The target was a colicin immunity protein from Pseudomonadota, or possibly one domain of it, and the binder was a miniprotein of 83 residues. All structures and binding effects described here were computed, not measured.

Target sequence: MKFDLQRRYESADDFFALEGSIVMKLSAGAAIEICERAAEQGLVVSRVEGGIWHFPGFEARLDCIWDGADPPVDSTAANQNNLAAADFIRAESNVHDVFVVTAPHMTGW

Starting binder: QPLPYDPEDYVPMLEKVDARPGYIYTEYTLYPRREDGTPDTSKPPIYVVQVRRPGKPPETVLVTPGKKPSEEEIRLSIRLFLQ

Co-folded model of the target and the binder:
Amino acid sequence: MKFDLQRRYESADDFFALEGSIVMKLSAGAAIEICERAAEQGLVVSRVEGGIWHFPGFEARLDCIWDGADPPVDSTAANQNNLAAADFIRAESNVHDVFVVTAPHMTGW
Amino acid sequence: QPLPYDPEDYVPMLEKVDARPGYIYTEYTLYPRREDGTPDTSKPPIYVVQVRRPGKPPETVLVTPGKKPSEEEIRLSIRLFLQ
């Protein structure tokens, strides 16, 4: 299955089904839900990068970058980390409307 | 060291993110900013590669006006930066 590189995705389920880590451009709502569900999917959020959507592309904003834990991490650490990522996106969503989430498996890249 | 371009005059469009143990690198295509804030894709871009280590600001490792760098040039620039 291929990503649509010109699309801002609005579904967390699409992220998990299509393995959207690193490449999928996401609405704030989807990105928040992804971070909140990521640990149960075996993932740790290592980076969030947000910005301004200019269809069909994404303006990156250097003031909207969050760095998280690198794997390996256990599920408790991953969940704490991932909830912090969700809080970051929630706080940024007033200004920024597109996000990319880097979420490797918690056991390793 | 000052950037070879004024960041307020350009829109950095995200091209690629790649994550490695200990760093993340990002490729941007910078287009001149129109008065309405949108990227002017009709003009020559600047290609930029940045490396970010966790908890630190991004550091630019490659800037190539007008010509897209090869993957080998990018990999070499990252390798030299990490030494």
């Amino acid at each position: 299955m291929k990503f649509d590189l010109q699309r801002r995705y609005e579904s967390a389920d699409d992220f998990f089904a299509l393995e959207g880590s690193i490449v999928m451009k996401l609405s704030a709502g989807a990105a928040i839900e992804i971070c909140e569900r990521a640990a149960e999917q075996g993932l740790v959020v290592s980076r969030v990068e947000g910005g301004i959507w200019h269809f069909p592309g994404f303006e990156a904003r250097l003031d909207c970058i969050w760095d998280g834990a690198d794997p390996p991490v256990d599920s408790t650490a991953a969940n704490q980390n991932n909830l912090a990522a969700a809080d970051f996106i929630r706080a940024e969503s007033n200004v920024h409307d597109v996000f990319v989430v880097t979420a490797p498996h918690m056991t390793g890249w | 060291q000052p950037l070879p371009y004024d960041p307020e005059d350009y829109v950095p469009m995200l091209e690629k993110v790649d994550a490695r143990p200990g760093y993340i690198y990002t490729e941007y295509t910078l287009y001149p900013r129109r008065e309405d804030g949108t990227p002017d894709t009709s003009k020559p871009p600047i290609y930029v590669v940045q490396v970010r280590r966790p908890g630190k600001p991004p550091e630019t490792v490659l800037v190539t006006p007008g010509k897209k760098p090869s993957e080998e040039e990018i990999r070499l620039s990252i390798r030299l930066f990490l030494q």

The target's site lay largely on strands, which carried nonpolar residues (F58, A60, V100) among polar and charged ones (S46, R47, E49, H54, E59, D67). Loops added I22, V23, R61, L62, D70, P104 and W109. The starting binder could not be placed on the target with confidence. Every change was made in the binder, and each mutant was compared with the parent sequence, the best design up to that point.

## Mutant 1: P21E and Y28T

P21E put an acid into a loop, and Y28T replaced an aromatic ring in the second strand with a small side chain. Neither original residue had a reliable target partner. With both changes, the complex was predicted to be less stable. Its arrangement remained uncertain, so no contact could explain the loss.

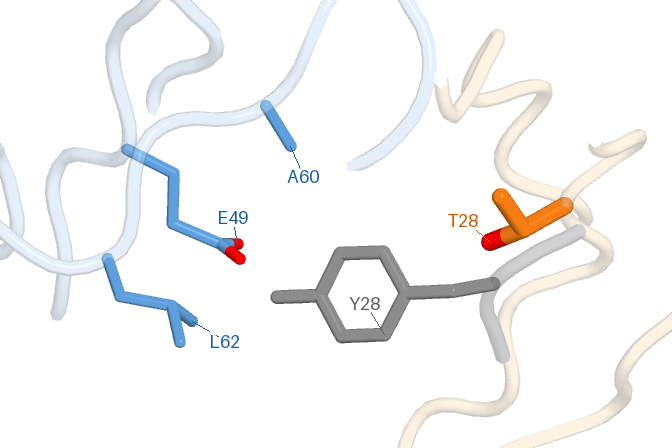
Y28T is shown near target E49, A60 and L62, with the old side chain gray, the new one orange and target residues blue, as in all close-ups. Here and below, any dashes link polar atoms that lie close in one sampled model; a bond that most other predictions lack is treated as absent in the text.

## Mutant 2: P12E, M13R and A19H

Three nonpolar residues of the first strand, none with established contacts, became polar or charged. Predicted affinity was compromised. Again no dependable binding geometry emerged, and the three effects could not be separated.

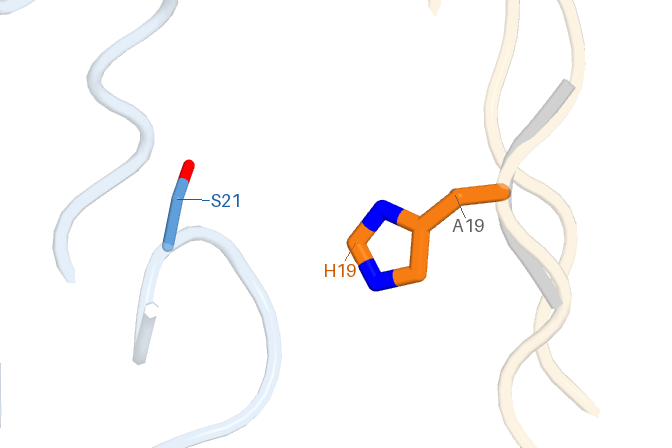
A19H is shown near target S21, with the old binder laid onto the new pose.

## Mutant 3: L14I and R52N

L14I moved a side-chain branch closer to the backbone of the first strand, while R52N removed a positive charge from the third. The partners of both residues were still undefined. In the model, the pair disfavored binding, and the unsettled complex offered no structural reason.

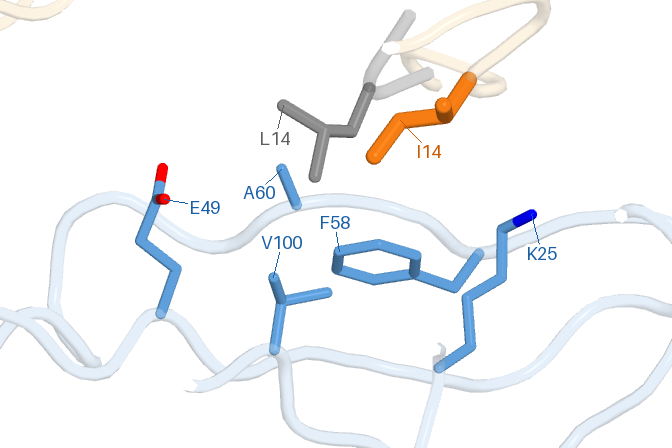
L14I is shown with target K25, E49, F58, A60 and V100.

## Mutant 4: R33L

Leucine replaced a loop arginine that had no assignable contacts. The variant was computed to be affinity-lowering. It too lacked a trustworthy position on the target, so a role for the lost charge was only a conjecture.

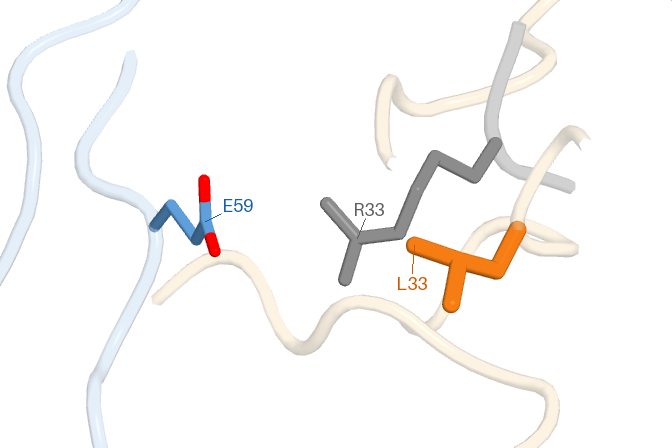
R33L is shown beside target E59.

## Mutant 5: P12Y and P21I

Two prolines without known partners were replaced, one in the first strand and one in the following loop. The complex was expected to be more stable, and this mutant became the parent sequence.

A defined interface now appeared. Y12 formed a backbone hydrogen bond with target A60 and rested against target L62, whereas I21 made no lasting contact. Tyrosine offers a broad ring and the backbone NH that proline lacks, either of which could have helped seat the strand, although it was not tested alone.

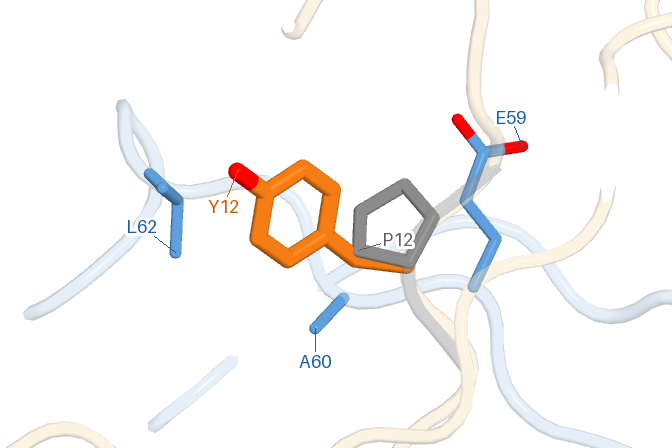
P12Y is shown with target E59, A60 and L62.

## Mutant 6: R33K

In the new parent sequence, R33 formed a salt bridge with target E59 while lying near the like charge of target R61. With lysine in its place, modelled affinity was essentially unaltered, and arginine was retained.

K33 preserved both charge relationships and leaned against target H54 and E59, though the binder sat differently. Either basic side chain apparently could serve here.

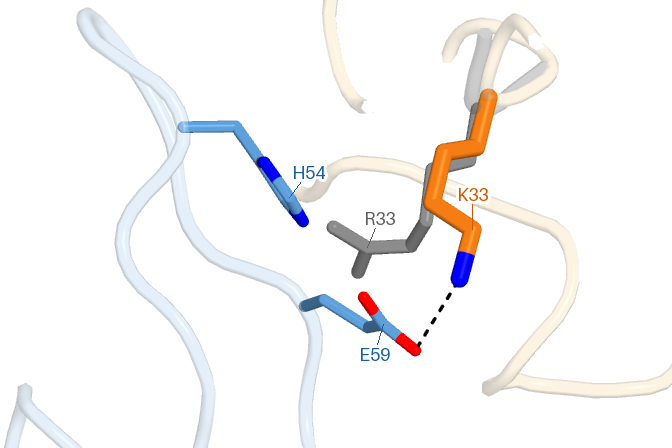
R33K is shown with target H54 and E59, with the old binder laid onto the new pose.

## Mutant 7: M13K, V17L and G37A

In the first strand, M13 had lain across target G57, F58 and E59, and V17 against target I22. Loop residue G37 had only grazed target H54 and E59. Together, the changes were predicted to disfavor binding strongly.

The binder no longer had a reliable placement. A charge in methionine's close-fitting position was a plausible cause, but the bulkier leucine or the loss of glycine's flexibility could also have contributed.

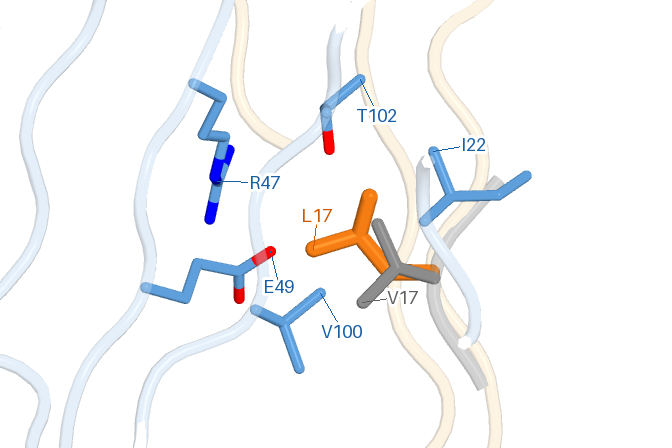
V17L is shown with target I22, R47, E49, V100 and T102, with the mutant laid onto the earlier design's pose.

## Mutant 8: V17T, I21P and R34N

V17, which contacted target I22, gave way to a polar residue of similar shape. Loop residues I21 and R34 had no persistent partners, and I21P restored the original proline. The variant was strongly affinity-enhancing in the calculations, and all three changes were carried forward.

T17 brushed a mixed patch that included target I22, R47, E49, V100 and T102, while P21 settled against target W109. N34 remained free. Binder L3, M13 and L14 gained packing on target L62, H54 and E49, respectively, while binder Y28 and R52 lost some. Threonine's hydroxyl may have suited the partly polar patch, and proline rings often fit well against tryptophan, but neither effect was isolated.

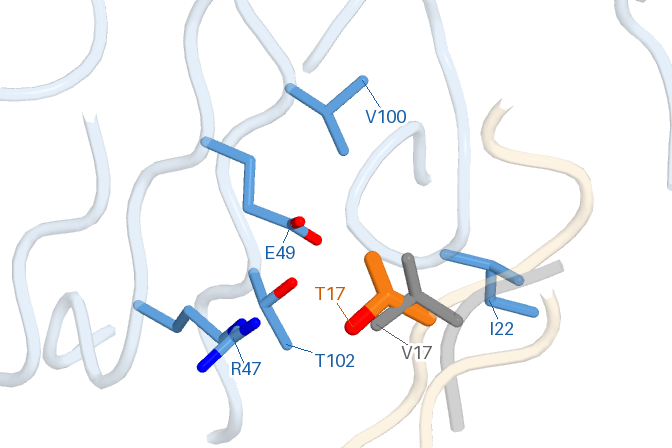
V17T is shown with target I22, R47, E49, V100 and T102.

## Mutant 9: F81L

F81, in the binder's helix, had no regular contact with the target. With leucine there, the modelled complex was more stable, and the change entered the parent sequence.

L81 was likewise out of contact, and binder I24 lost its packing against target S46 and R47. The contacts did not explain the gain, which may have arisen within the binder's own fold.

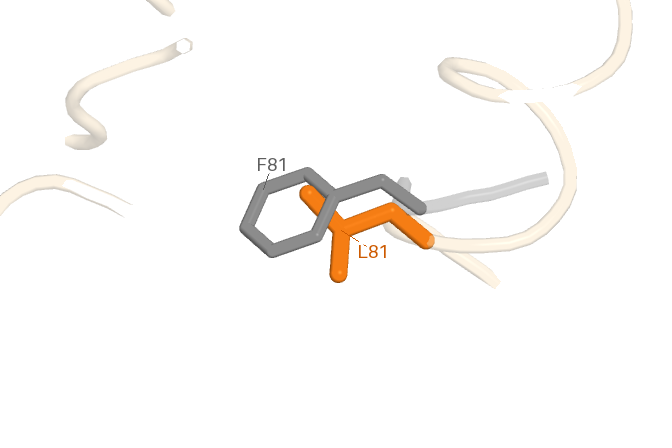
F81L is shown, with no target residue close enough to draw.

## Mutant 10: R20E and P21D

Two acids replaced the residues where the first strand entered its loop. R20 had skimmed target W109, and P21 had packed against it. Predicted affinity was severely compromised.

Neither acid engaged the tryptophan. Binder L14, K16 and A19 also lost packing on target V100, I22 and P104, respectively, despite some new contacts elsewhere. Carboxylates are poor partners for an aromatic face, and this end of the strand probably lost its anchorage.

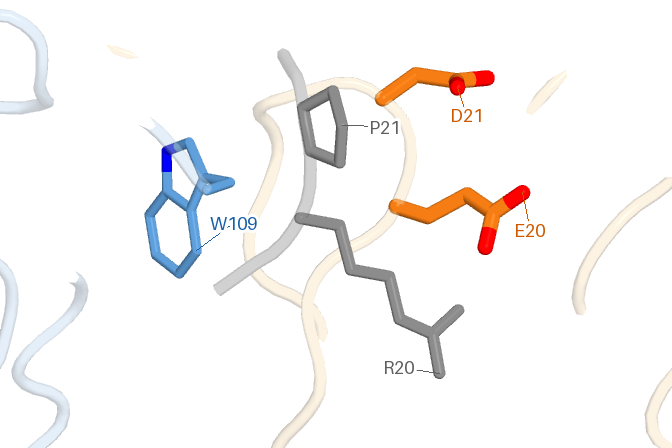
R20E and P21D are shown with target W109.

## Mutant 11: I78V

This change removed one carbon from a helix residue with no stable target partner. Its computed influence on binding was roughly neutral, and the parent sequence was kept. V78 also stayed clear of the target, consistent with tolerance of a small trim outside the interface.

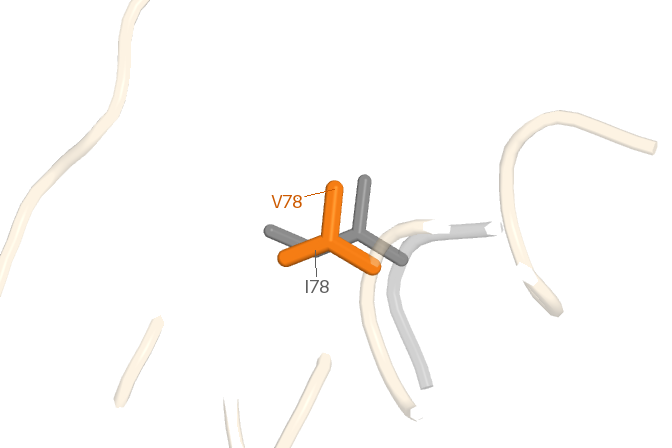
I78V is shown, with no target residue within drawing range.

## Mutant 12: P65E

Glutamate replaced a fourth-strand proline that did not engage the target. The variant was predicted to be affinity-lowering and was set aside.

E65 found no partner either. Binder Y28 lost its hydrogen bond to target R47 and binder P54 left target D70, while binder I24 and Y28 gained packing nearby. Any effect of the change was presumably indirect.

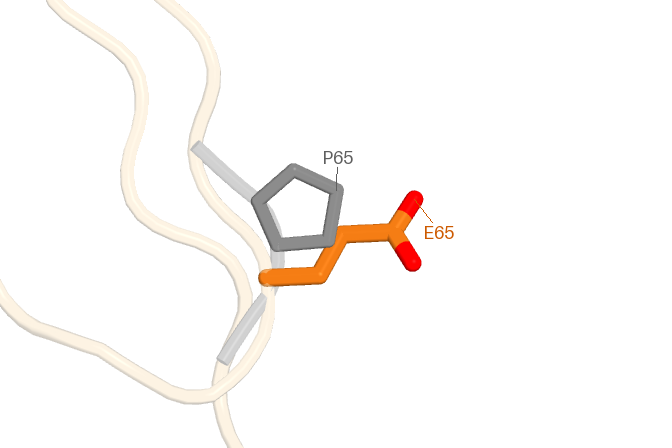
P65E is shown, with no target residue near enough to appear.

## Mutant 13: Y12P, T17V and N34R

Three positions reverted to their starting residues. Y12 had contacted target A60 and L62, T17 had lightly touched its mixed patch, and N34 had no partner. The resulting complex was expected to be much less stable.

P12 kept a backbone hydrogen bond with target A60, so that contact did not require tyrosine. However, both it and binder L3 lacked packing on target L62. V17 rested only on target I22, and binder Y28 lost its bond to target R47. The result suggested a role for the tyrosine ring, the threonine hydroxyl or both, without excluding position 34.

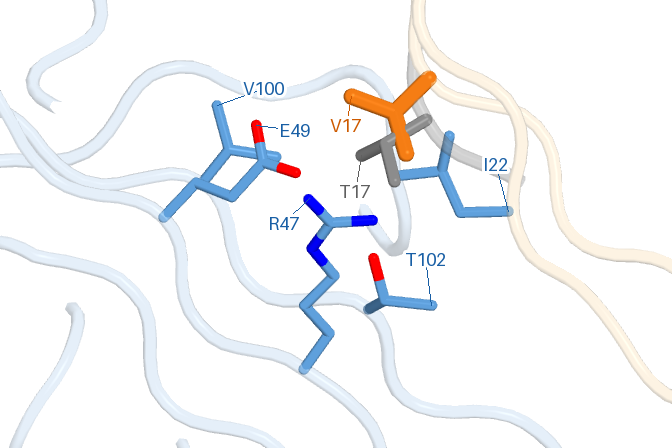
T17V is shown with target I22, R47, E49, V100 and T102.

## Mutant 14: K16E

This change reversed the charge of a first-strand lysine that lay against target I22. Modelled affinity was sharply compromised.

E16 made no sustained contact. Binder L14 lost packing on target E49 and V100, and binder L3 on target L62, although T17 now pressed against target I22. Lysine's long hydrocarbon stem had probably covered the isoleucine in a way that the shorter glutamate could not, and the reversed charge may have added to the cost.

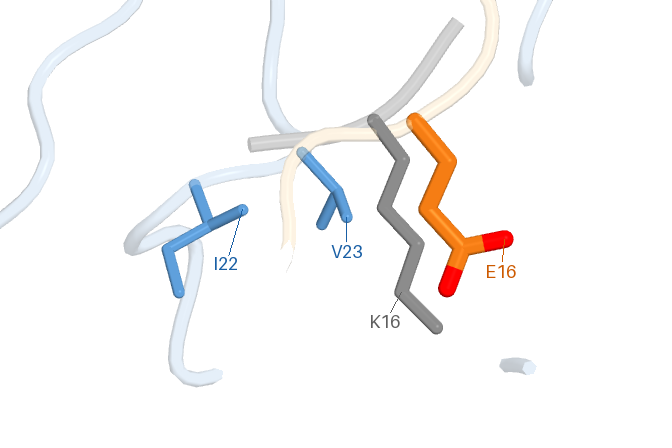
K16E is shown with target I22 and V23.

## Mutant 15: L3M and R33K

L3, near the binder's amino terminus, had packed against target L62, and R33 had paired with target E59. The two conservative changes were computed to disfavor binding heavily.

The complex lost its defined geometry. Because R33K alone had been tolerated, suspicion fell on the more flexible methionine, but that earlier test had used a different parent sequence.

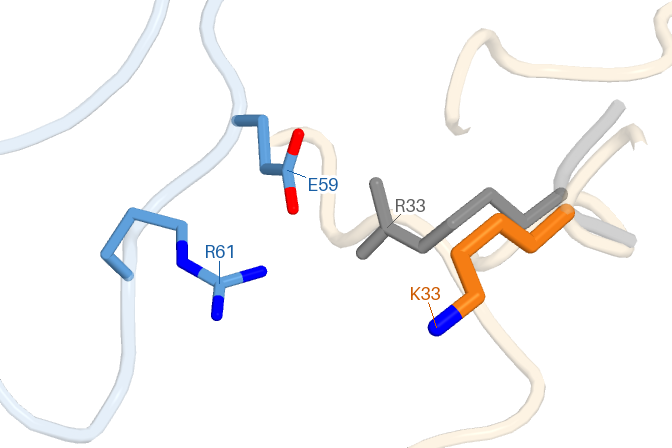
R33K is shown with target E59 and R61, with the mutant laid onto the earlier design's pose.

## Mutant 16: L14Y and R20P

L14 had nestled among target V23, E49, F58 and V100, with a backbone hydrogen bond to F58. R20 had lightly touched target W109. The variant was markedly affinity-lowering in the prediction.

Y14 kept the backbone bond and the packing on target F58 and V100, and added a hydrogen bond to the backbone of target I22. P20 had no partner, and binder K16, A19 and P21 lost their packing on target I22, P104 and W109. The larger ring may have displaced the strand, or proline may have distorted its end. New hydrogen bonds, including one from binder T17 to target E49, evidently did not compensate.

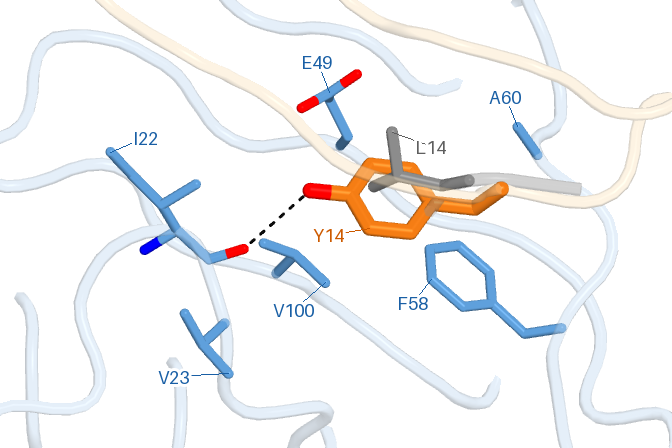
L14Y is shown with target I22, V23, E49, F58, A60 and V100.

## Mutant 17: P4L and P65E

Two prolines were replaced, one in the amino-terminal loop and one in the fourth strand, neither in steady contact with the target. The complex was predicted to be more stable, and both changes were kept.

Neither new residue engaged the target, so contacts left the gain unexplained. Since P65E alone had fared worse in the same parent sequence, P4L made the difference, at least alongside E65. It may have let the loop carrying binder L3 settle more comfortably.

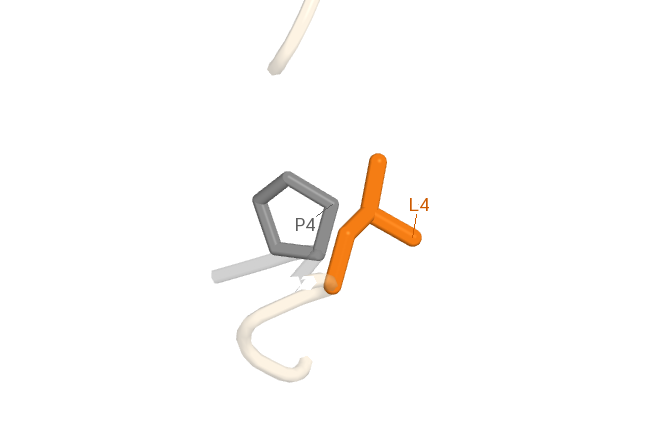
P4L is shown, with no target residue close enough to draw.

## What the target favored

Mutant 17 was the best design overall, with a confidently modelled interface and far better predicted binding than the starting binder. It carried P4L, P12Y, V17T, R34N, P65E and F81L.

Final binder: QPLLYDPEDYVYMLEKTDARPGYIYTEYTLYPRNEDGTPDTSKPPIYVVQVRRPGKPPETVLVTEGKKPSEEEIRLSIRLLLQ

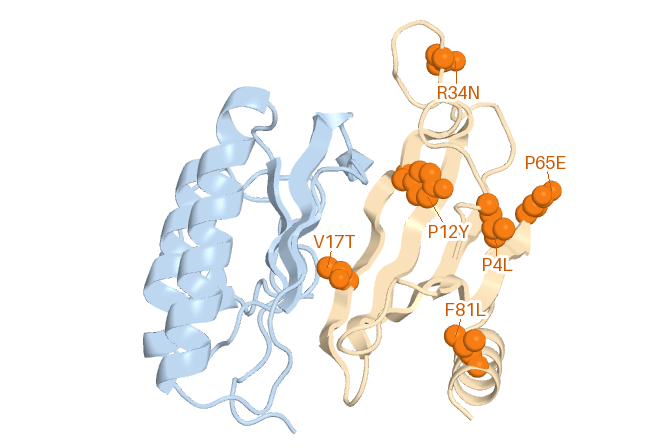
The final complex is shown with the target pale blue, the binder pale orange and the side chains that differ from the start as orange spheres.

The predictions favored a first strand held by backbone hydrogen bonds from binder Y12, L14 and T17 to target A60, F58 and I22. Along it, the preferred side chains were an aromatic ring at 12 against target L62, methionine at 13, leucine at 14 against target V23 and V100, lysine at 16 over target I22, and a small polar residue at 17. Binder A19 and P21 extended the packing to target P104 and W109.

Polar contacts surrounded this strand. A basic residue at binder position 33 paired with target E59, binder E8 with target R61, and binder R52 with target D67 and D70, while binder Y28 hydrogen-bonded to target R47 and E49.

The predictions argued most directly against glutamate at 16 and, with less structural support, leucine at 33. Mutants with charge at 13, acids at 20 and 21, tyrosine at 14 with proline at 20, or methionine at 3 also fared poorly, though always with several changes at once. Positions outside the interface mattered too, and the modelled effect of a change there could depend on what accompanied it.